# Fitting a Nanobody to an AsnC Family Regulator

The target is an AsnC family transcriptional regulator from a Candidatus Bathyarchaeota archaeon: MSVDEKDIIILQKLQEDMTKSYKAIADELNMPATTVYNRVKKMEESGVIKGYKPILDATKLGFPTTCFLLITVTFKDSKGNVLDLGHIAEEIAEDPRVQEVHIVAGDWDILVKMKTKDVQQIGDFINNRLRYIEGVEKSLSCISFGMRKETLDLPLGGIDAPALG

The starting binder is a 120-residue nanobody: EVQLAESGGGLVEPGGSLRLSCAASGRTSGIRRMGWGRQAPGKQRELVATIRSGGTTSYVDSVKGRFTISRDNAKNTVYLQMNSLKPEDTAVYYCNAITLSDPFKLEESWGQGTQVTVSS

Predicted complex (target, then binder):
Amino acid sequence: MSVDEKDIIILQKLQEDMTKSYKAIADELNMPATTVYNRVKKMEESGVIKGYKPILDATKLGFPTTCFLLITVTFKDSKGNVLDLGHIAEEIAEDPRVQEVHIVAGDWDILVKMKTKDVQQIGDFINNRLRYIEGVEKSLSCISFGMRKETLDLPLGGIDAPALG
Amino acid sequence: EVQLAESGGGLVEPGGSLRLSCAASGRTSGIRRMGWGRQAPGKQRELVATIRSGGTTSYVDSVKGRFTISRDNAKNTVYLQMNSLKPEDTAVYYCNAITLSDPFKLEESWGQGTQVTVSS
Repeated sequence: MSVDEKDIIILQKLQEDMTKSYKAIADELNMPATTVYNRVKKMEESGVIKGYKPILDATKLGFPTTCFLLITVTFKDSKGNVLDLGHIAEEIAEDPRVQEVHIVAGDWDILVKMKTKDVQQIGDFINNRLRYIEGVEKSLSCISFGMRKETLDLPLGGIDAPALG
Repeated sequence: EVQLAESGGGLVEPGGSLRLSCAASGRTSGIRRMGWGRQAPGKQRELVATIRSGGTTSYVDSVKGRFTISRDNAKNTVYLQMNSLKPEDTAVYYCNAITLSDPFKLEESWGQGTQVTVSS
């Protein structure tokens, strides 16, 4: 599955304003509206477009606390078997306050991003959920004091694009 | 797969020092932690010192303050500096590595071992 230059330009329009109709996008790009529709549907079917969601203001909705957890795991369970790091990450991901779970390199094994109602919920997650996941060893909480940028946008226009023919 | 090659063992008097080396080769990009275990006669192997790829170290109490683990990231080599050696430190010392070899699975590898003997 590959995307071409016309697909990229359509995606740029969608990233700018998802509420634009296909006709509006087509007019801006000088393309037939049916072409825009068909290209978008192909990108949805192939998984290039994974879905559509509103971008919510977490603070106004009562989730002002952003925390990044760094986690180490032991390499063996209590029976001496080597642990499945992916399974541990999946268990962490089940908590609805968790937005991201990453297996990372370095001195830590897992990086977690959470949005919570307060700092107490971070402690509750650690003590009442995380501690009961077999293999979790240590955690470090990095609470955000100020969000400067948070986006799902990709820099599609920042890559040299071939000329449209 | 990771291959581990130890060196530096030998015979030393109590209070002496030795420096062990372990060179890792093969698929070293997946190494998450290296370390040293030891097995004394009639005892189970015990992990005594570890170092994570970012540099964080850990030691068992019996060697803390006397042993120092370090890593040369450019050479994929770990060292164990063993000072103030005691007869109780006599063992075969094995290099250890923990690697991420499947997308999400951990594997443990051990070297062939090098003998350290502390006696008068």

The site has an acidic patch around target Asp107 and Asp109, facing the binder's CDR1 and CDR2 loops, and a hydrophobic patch around target Phe75 and Leu85, bordered by Lys76 and facing CDR3. Numbering runs sequentially along each chain, without an antibody scheme. All structures and binding effects here are computed, so experiments might show something different.

## CDR1 and CDR3 across the two patches

Binder Arg32 forms a salt bridge with target Asp109 and a hydrogen bond to the Val104 backbone. What does Arg32Lys do to affinity? It raises predicted affinity, and the mutation is kept. Lysine retains both interactions, adds a bond to the target's Trp108 backbone, and rests against Phe75 and Asp109. Its smaller charged tip probably fits more closely.

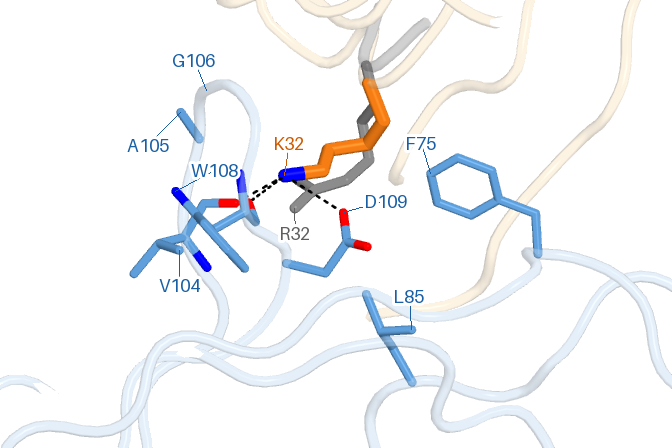
Arg32Lys is shown near target Phe75, Trp108 and Asp109, with the old side chain gray, the new one orange and target residues blue. In every panel, a dashed line is a polar contact in that particular model; the text follows the consensus of the predictions, so the two can differ.

The next candidate changes that lysine along with binder Phe104, which touches target Ile103 and bonds to the Leu85 backbone, and binder Leu106, which meets target Phe75, Val82, Leu83 and Leu85. Is Lys32Asn/Phe104Tyr/Leu106Phe bad news for binding? No, predicted binding rises, and all three mutations carry forward.

Asn32 makes only a hydrogen bond to target Asp109, but binder Arg33 leaves target Phe75 to pair with Asp109 and bond to the Val73 backbone. Tyr104 adds a backbone bond to target Gly86, Phe106 trades target Val82 for Val73, and binder Leu100 reaches target Leu85. Fuller hydrophobic packing may help, though no single mutation can take the credit.

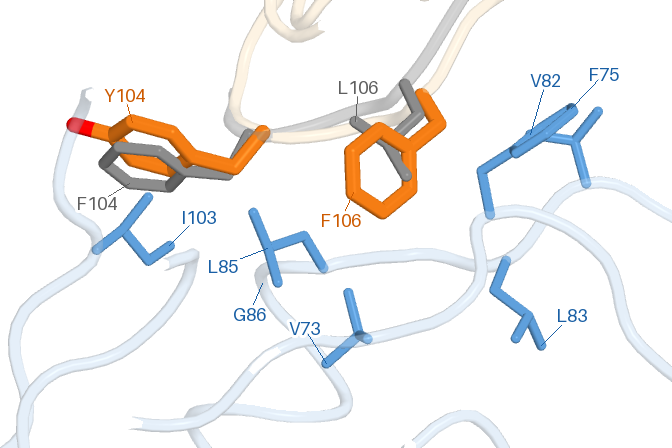
Leu106Phe and Phe104Tyr are shown with target Val73, Phe75, Leu85, Gly86 and Ile103.

## CDR2 and the hydrophobic patch

Binder Ser53 hydrogen-bonds to the backbone of target Gly106, while binder Ile98 leans on target Phe75. Does Ser53Phe/Ile98Leu improve recognition of the target? No, modelled recognition worsens greatly. Leu98 still meets target Phe75, and Phe53 lies against Gly106 without the hydrogen bond. Losing the hydroxyl is a plausible cause, although the altered branching at 98 could also matter.

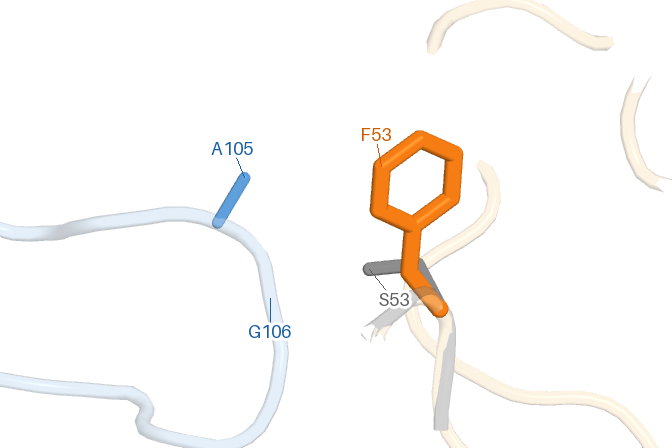
Ser53Phe is shown beside target Ala105 and Gly106.

In the best design so far, Phe106 nestles among target Val73, Phe75, Leu83 and Leu85. Could Phe106Val weaken the interaction? Yes, it is predicted to weaken it severely. Valine reaches only target Val82 and Leu85. Binder Tyr104 also loses its backbone bonds, and binder Lys105 leaves target Asp84. The ring apparently both fills the patch and steadies the neighbouring stretch of CDR3.

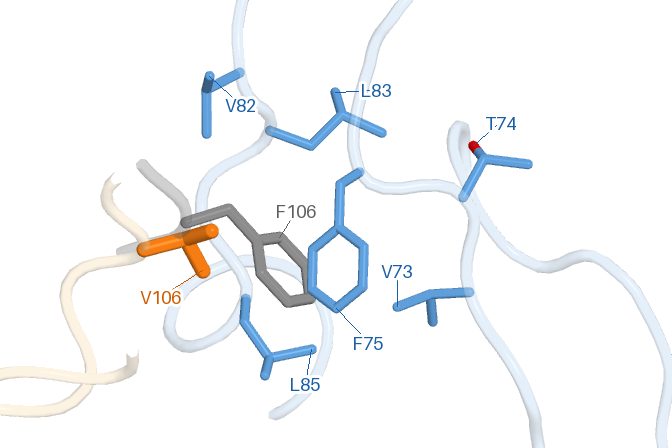
Phe106Val is shown among target Val73, Phe75, Val82, Leu83 and Leu85.

Binder Arg33 and Arg52 both form salt bridges with target Asp109, and the backbone of binder Gly54 bonds to target Asp107. What does Arg33Thr/Arg52Glu/Gly54Pro do to affinity? Predicted affinity falls sharply, and no reliable bound arrangement emerges. Removing two positive charges and adding a negative one beside aspartates is probably costly, and proline has no backbone NH to donate.

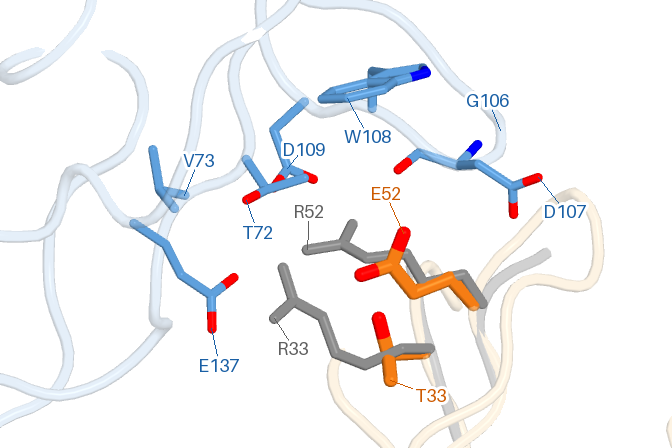
Arg52Glu and Arg33Thr are overlaid on the earlier design's pose, near target Val73, Asp107, Asp109 and Glu137.

Binder Ser53 bonds to target Gly106, Thr56 holds target Asp107 through both backbone and side chain, and Phe106 fills the hydrophobic patch. Is Ser53Thr/Thr56Ser/Phe106Leu bad news for binding? Yes, computed binding suffers. Thr53 preserves its bond, but Ser56 loses the side-chain bond to target Asp107. Leu106 no longer presses against target Val73 or Leu83, though it bonds to the latter's backbone. Either loss could explain the decline.

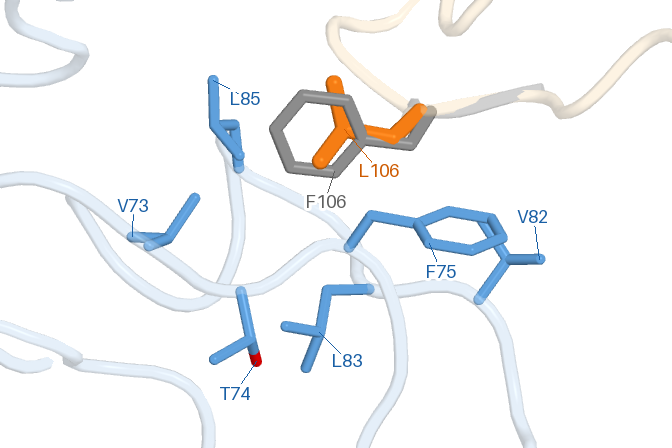
Phe106Leu is shown with target Val73, Phe75, Leu83 and Leu85.

Besides pairing with target Asp109, binder Arg52 lies along target Thr72 and Asp107. Binder Ile98 and Phe106 share target Phe75. Does Arg52Tyr/Ile98Ala/Phe106Tyr improve recognition? No, predicted recognition is far worse, and the binder cannot be placed with confidence. A lost charge, a gap left by alanine and a hydroxyl in oily surroundings are all possible reasons.

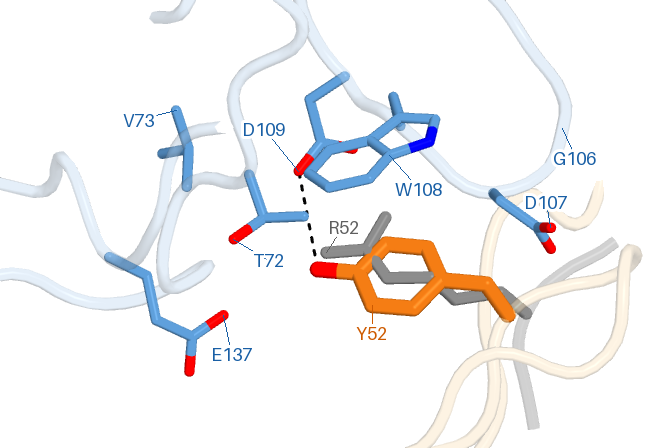
Arg52Tyr is shown near target Thr72, Asp107, Asp109 and Glu137.

## The salt bridges at target Asp109 and Lys76

Binder Arg33 links target Asp109 and the Val73 backbone. Could Arg33Pro weaken the interaction? Yes, it is expected to. Proline makes no lasting contact, and binder Asn32 shifts from target Asp109 to the Gly106 backbone. CDR1 thus lets go of Asp109, probably because the charge is gone and perhaps because proline reshapes the loop.

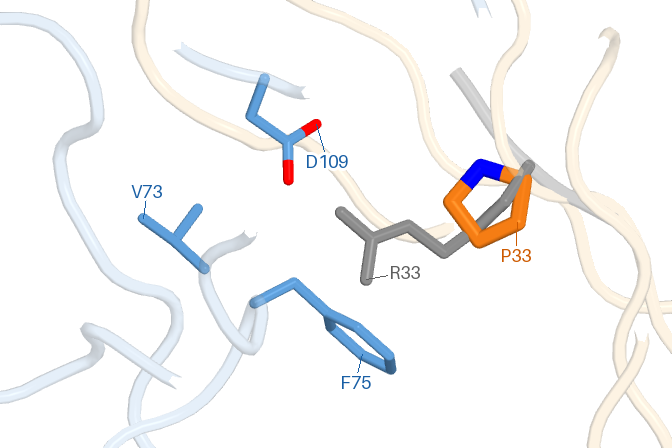
Arg33Pro is shown with target Val73, Phe75 and Asp109.

Binder Glu108 touches target Phe75 and forms a salt bridge with Lys76. What does Glu108Tyr do to affinity? It greatly reduces modelled affinity, even though tyrosine lies against target Phe75, Lys76 and Val82 and hydrogen-bonds to the lysine. Broader contact seems a poor substitute for charge pairing here.

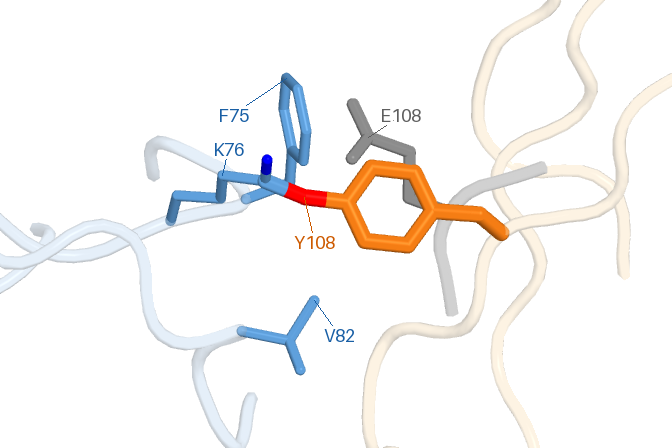
Glu108Tyr is shown beside target Phe75, Lys76 and Val82.

## The CDR3 tip and the loops around it

Binder Ile98 rests on target Phe75, while Tyr104 touches target Ile103 and bonds to the backbone of Leu85 and Gly86. Is Ile98Trp/Tyr104Ile bad news for binding? Yes, predicted binding suffers badly, leaving no trustworthy complex to inspect. Tryptophan may crowd target Phe75, or the ring at 104 may be missed.

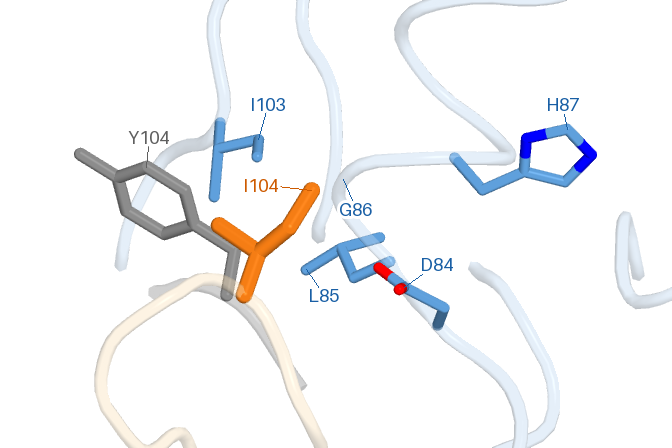
Tyr104Ile is overlaid on the earlier design's pose, near target Leu85, Gly86 and Ile103.

Binder Ser53 has its bond to target Gly106, whereas binder Pro103 has no stable partner. Does Ser53Thr/Pro103Ile improve recognition? Yes, predicted recognition improves, and this candidate becomes the best design so far. Thr53 keeps the bond, and the new isoleucine only grazes target Asp84. These contacts do not explain the gain or reveal which mutation supplies it.

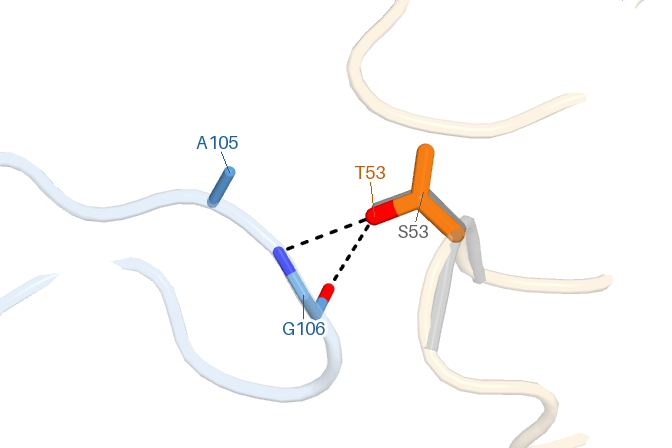
Ser53Thr is shown beside target Ala105 and Gly106.

Binder Arg33 holds target Val73 and Asp109, Gly55 bonds through its backbone to target Asp107, and Tyr104 pairs with target Leu85 and Gly86. Could Arg33Lys/Gly55Ala/Tyr104Ile weaken the interaction? Yes, the modelled interaction is much weaker. Ala55 and Ile104 keep their backbone bonds, but Lys33 finds no steady partner, and binder Phe106 loses target Leu83. Positive charge alone may not replace arginine's reach and forked tip, although the other mutations could share the blame.

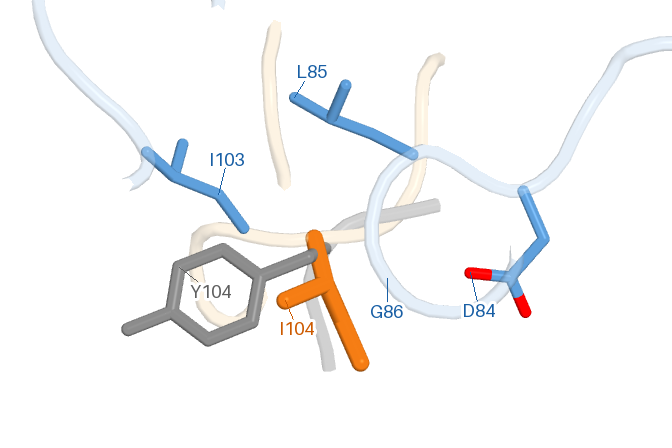
Tyr104Ile is shown with target Asp84, Leu85, Gly86 and Ile103.

## The acidic patch and the CDR3 flanks

Binder Asn32 and Arg52 both engage target Asp109. What does Asn32Tyr/Arg52Pro do to affinity? Computed affinity drops steeply, and the binding position becomes uncertain. Proline cannot supply the salt bridge, and tyrosine may be too bulky for position 32.

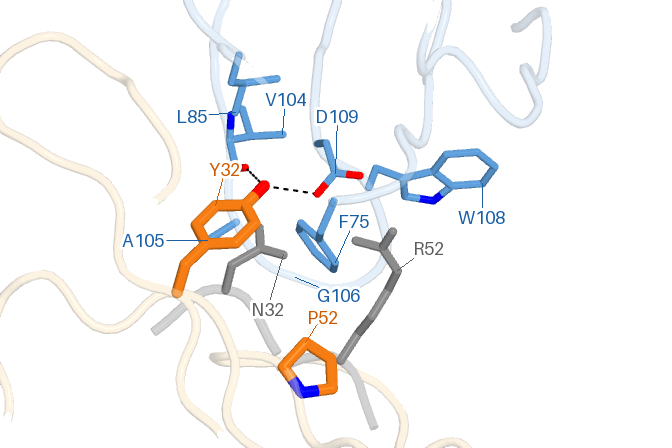
Asn32Tyr and Arg52Pro are shown with target Phe75, Gly106, Trp108 and Asp109.

Binder Ser101, in CDR3, makes no persistent contact with the target. Is Ser101Asn bad news for binding? No, predicted binding stays about the same, and the mutation is not kept. Asparagine finds no partner either, which probably explains why this polar swap matters little.

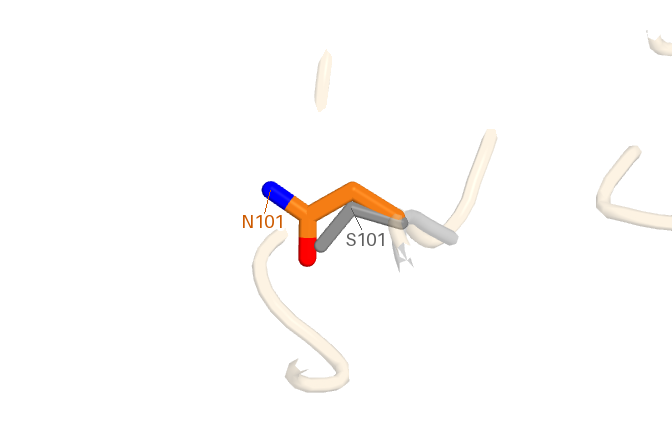
Ser101Asn is shown with no target residue near enough to draw.

Binder Arg52 pairs with target Asp109 and Gly54 bonds to target Asp107, while binder Glu107 has no regular contact. Does Arg52Pro/Gly54Glu/Glu107Ile improve recognition? No, recognition is predicted to be far poorer, with no dependable bound structure. The likely trouble is again a lost arginine, now with an added negative charge facing the acidic patch.

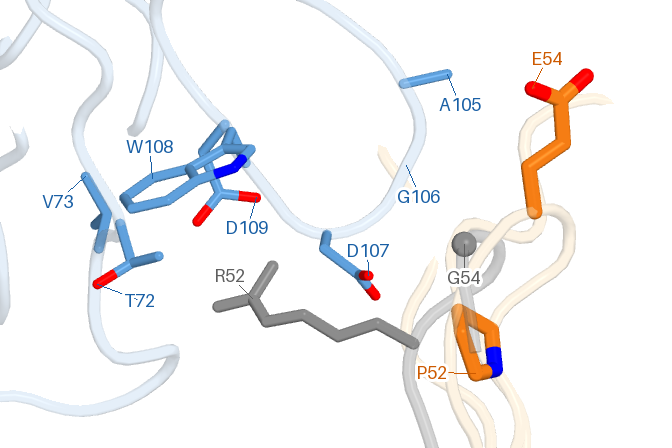
Arg52Pro and Gly54Glu are shown near target Thr72, Asp107 and Asp109.

## The whole interface

The best design overall carries Arg32Asn/Ser53Thr/Pro103Ile/Phe104Tyr/Leu106Phe. It is predicted to bind far better than the starting nanobody, with moderate confidence in its modelled interface.

Its sequence is: EVQLAESGGGLVEPGGSLRLSCAASGRTSGINRMGWGRQAPGKQRELVATIRTGGTTSYVDSVKGRFTISRDNAKNTVYLQMNSLKPEDTAVYYCNAITLSDIYKFEESWGQGTQVTVSS

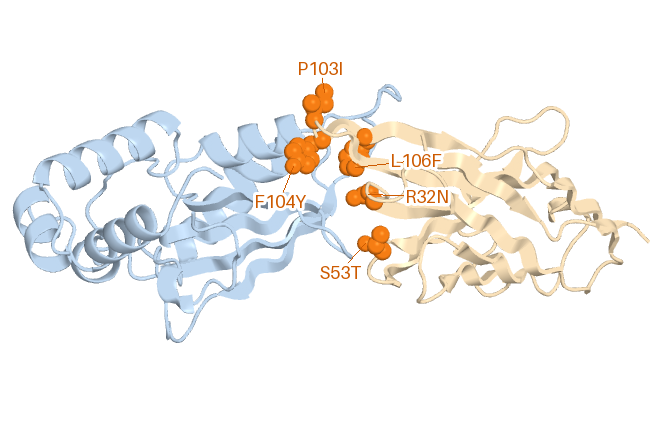
The final complex is shown with the target pale blue, the binder pale orange and the side chains that differ from the start as orange spheres.

At the acidic patch, the predictions favor binder arginines at 33 and 52, paired with target Asp109, although Arg52 is never changed alone. The favored design also has Asn32 bonding to that aspartate, a small hydroxyl side chain at 53 for target Gly106, and Gly54, Gly55 and Thr56 around target Asp107.

At the hydrophobic patch, they favor phenylalanine at binder 106, supported by Ile98 against target Phe75 and Tyr104 along the target backbone. Binder 108 does better as a glutamate paired with target Lys76 than as a tyrosine.

The predictions argue against shrinking binder 106, placing proline at 33 or giving up the salt bridges. Less directly, since those mutations come in groups, they also discourage proline or acidic residues at 52 and 54, bulky rings at 32, 53 and 98, and isoleucine at 104.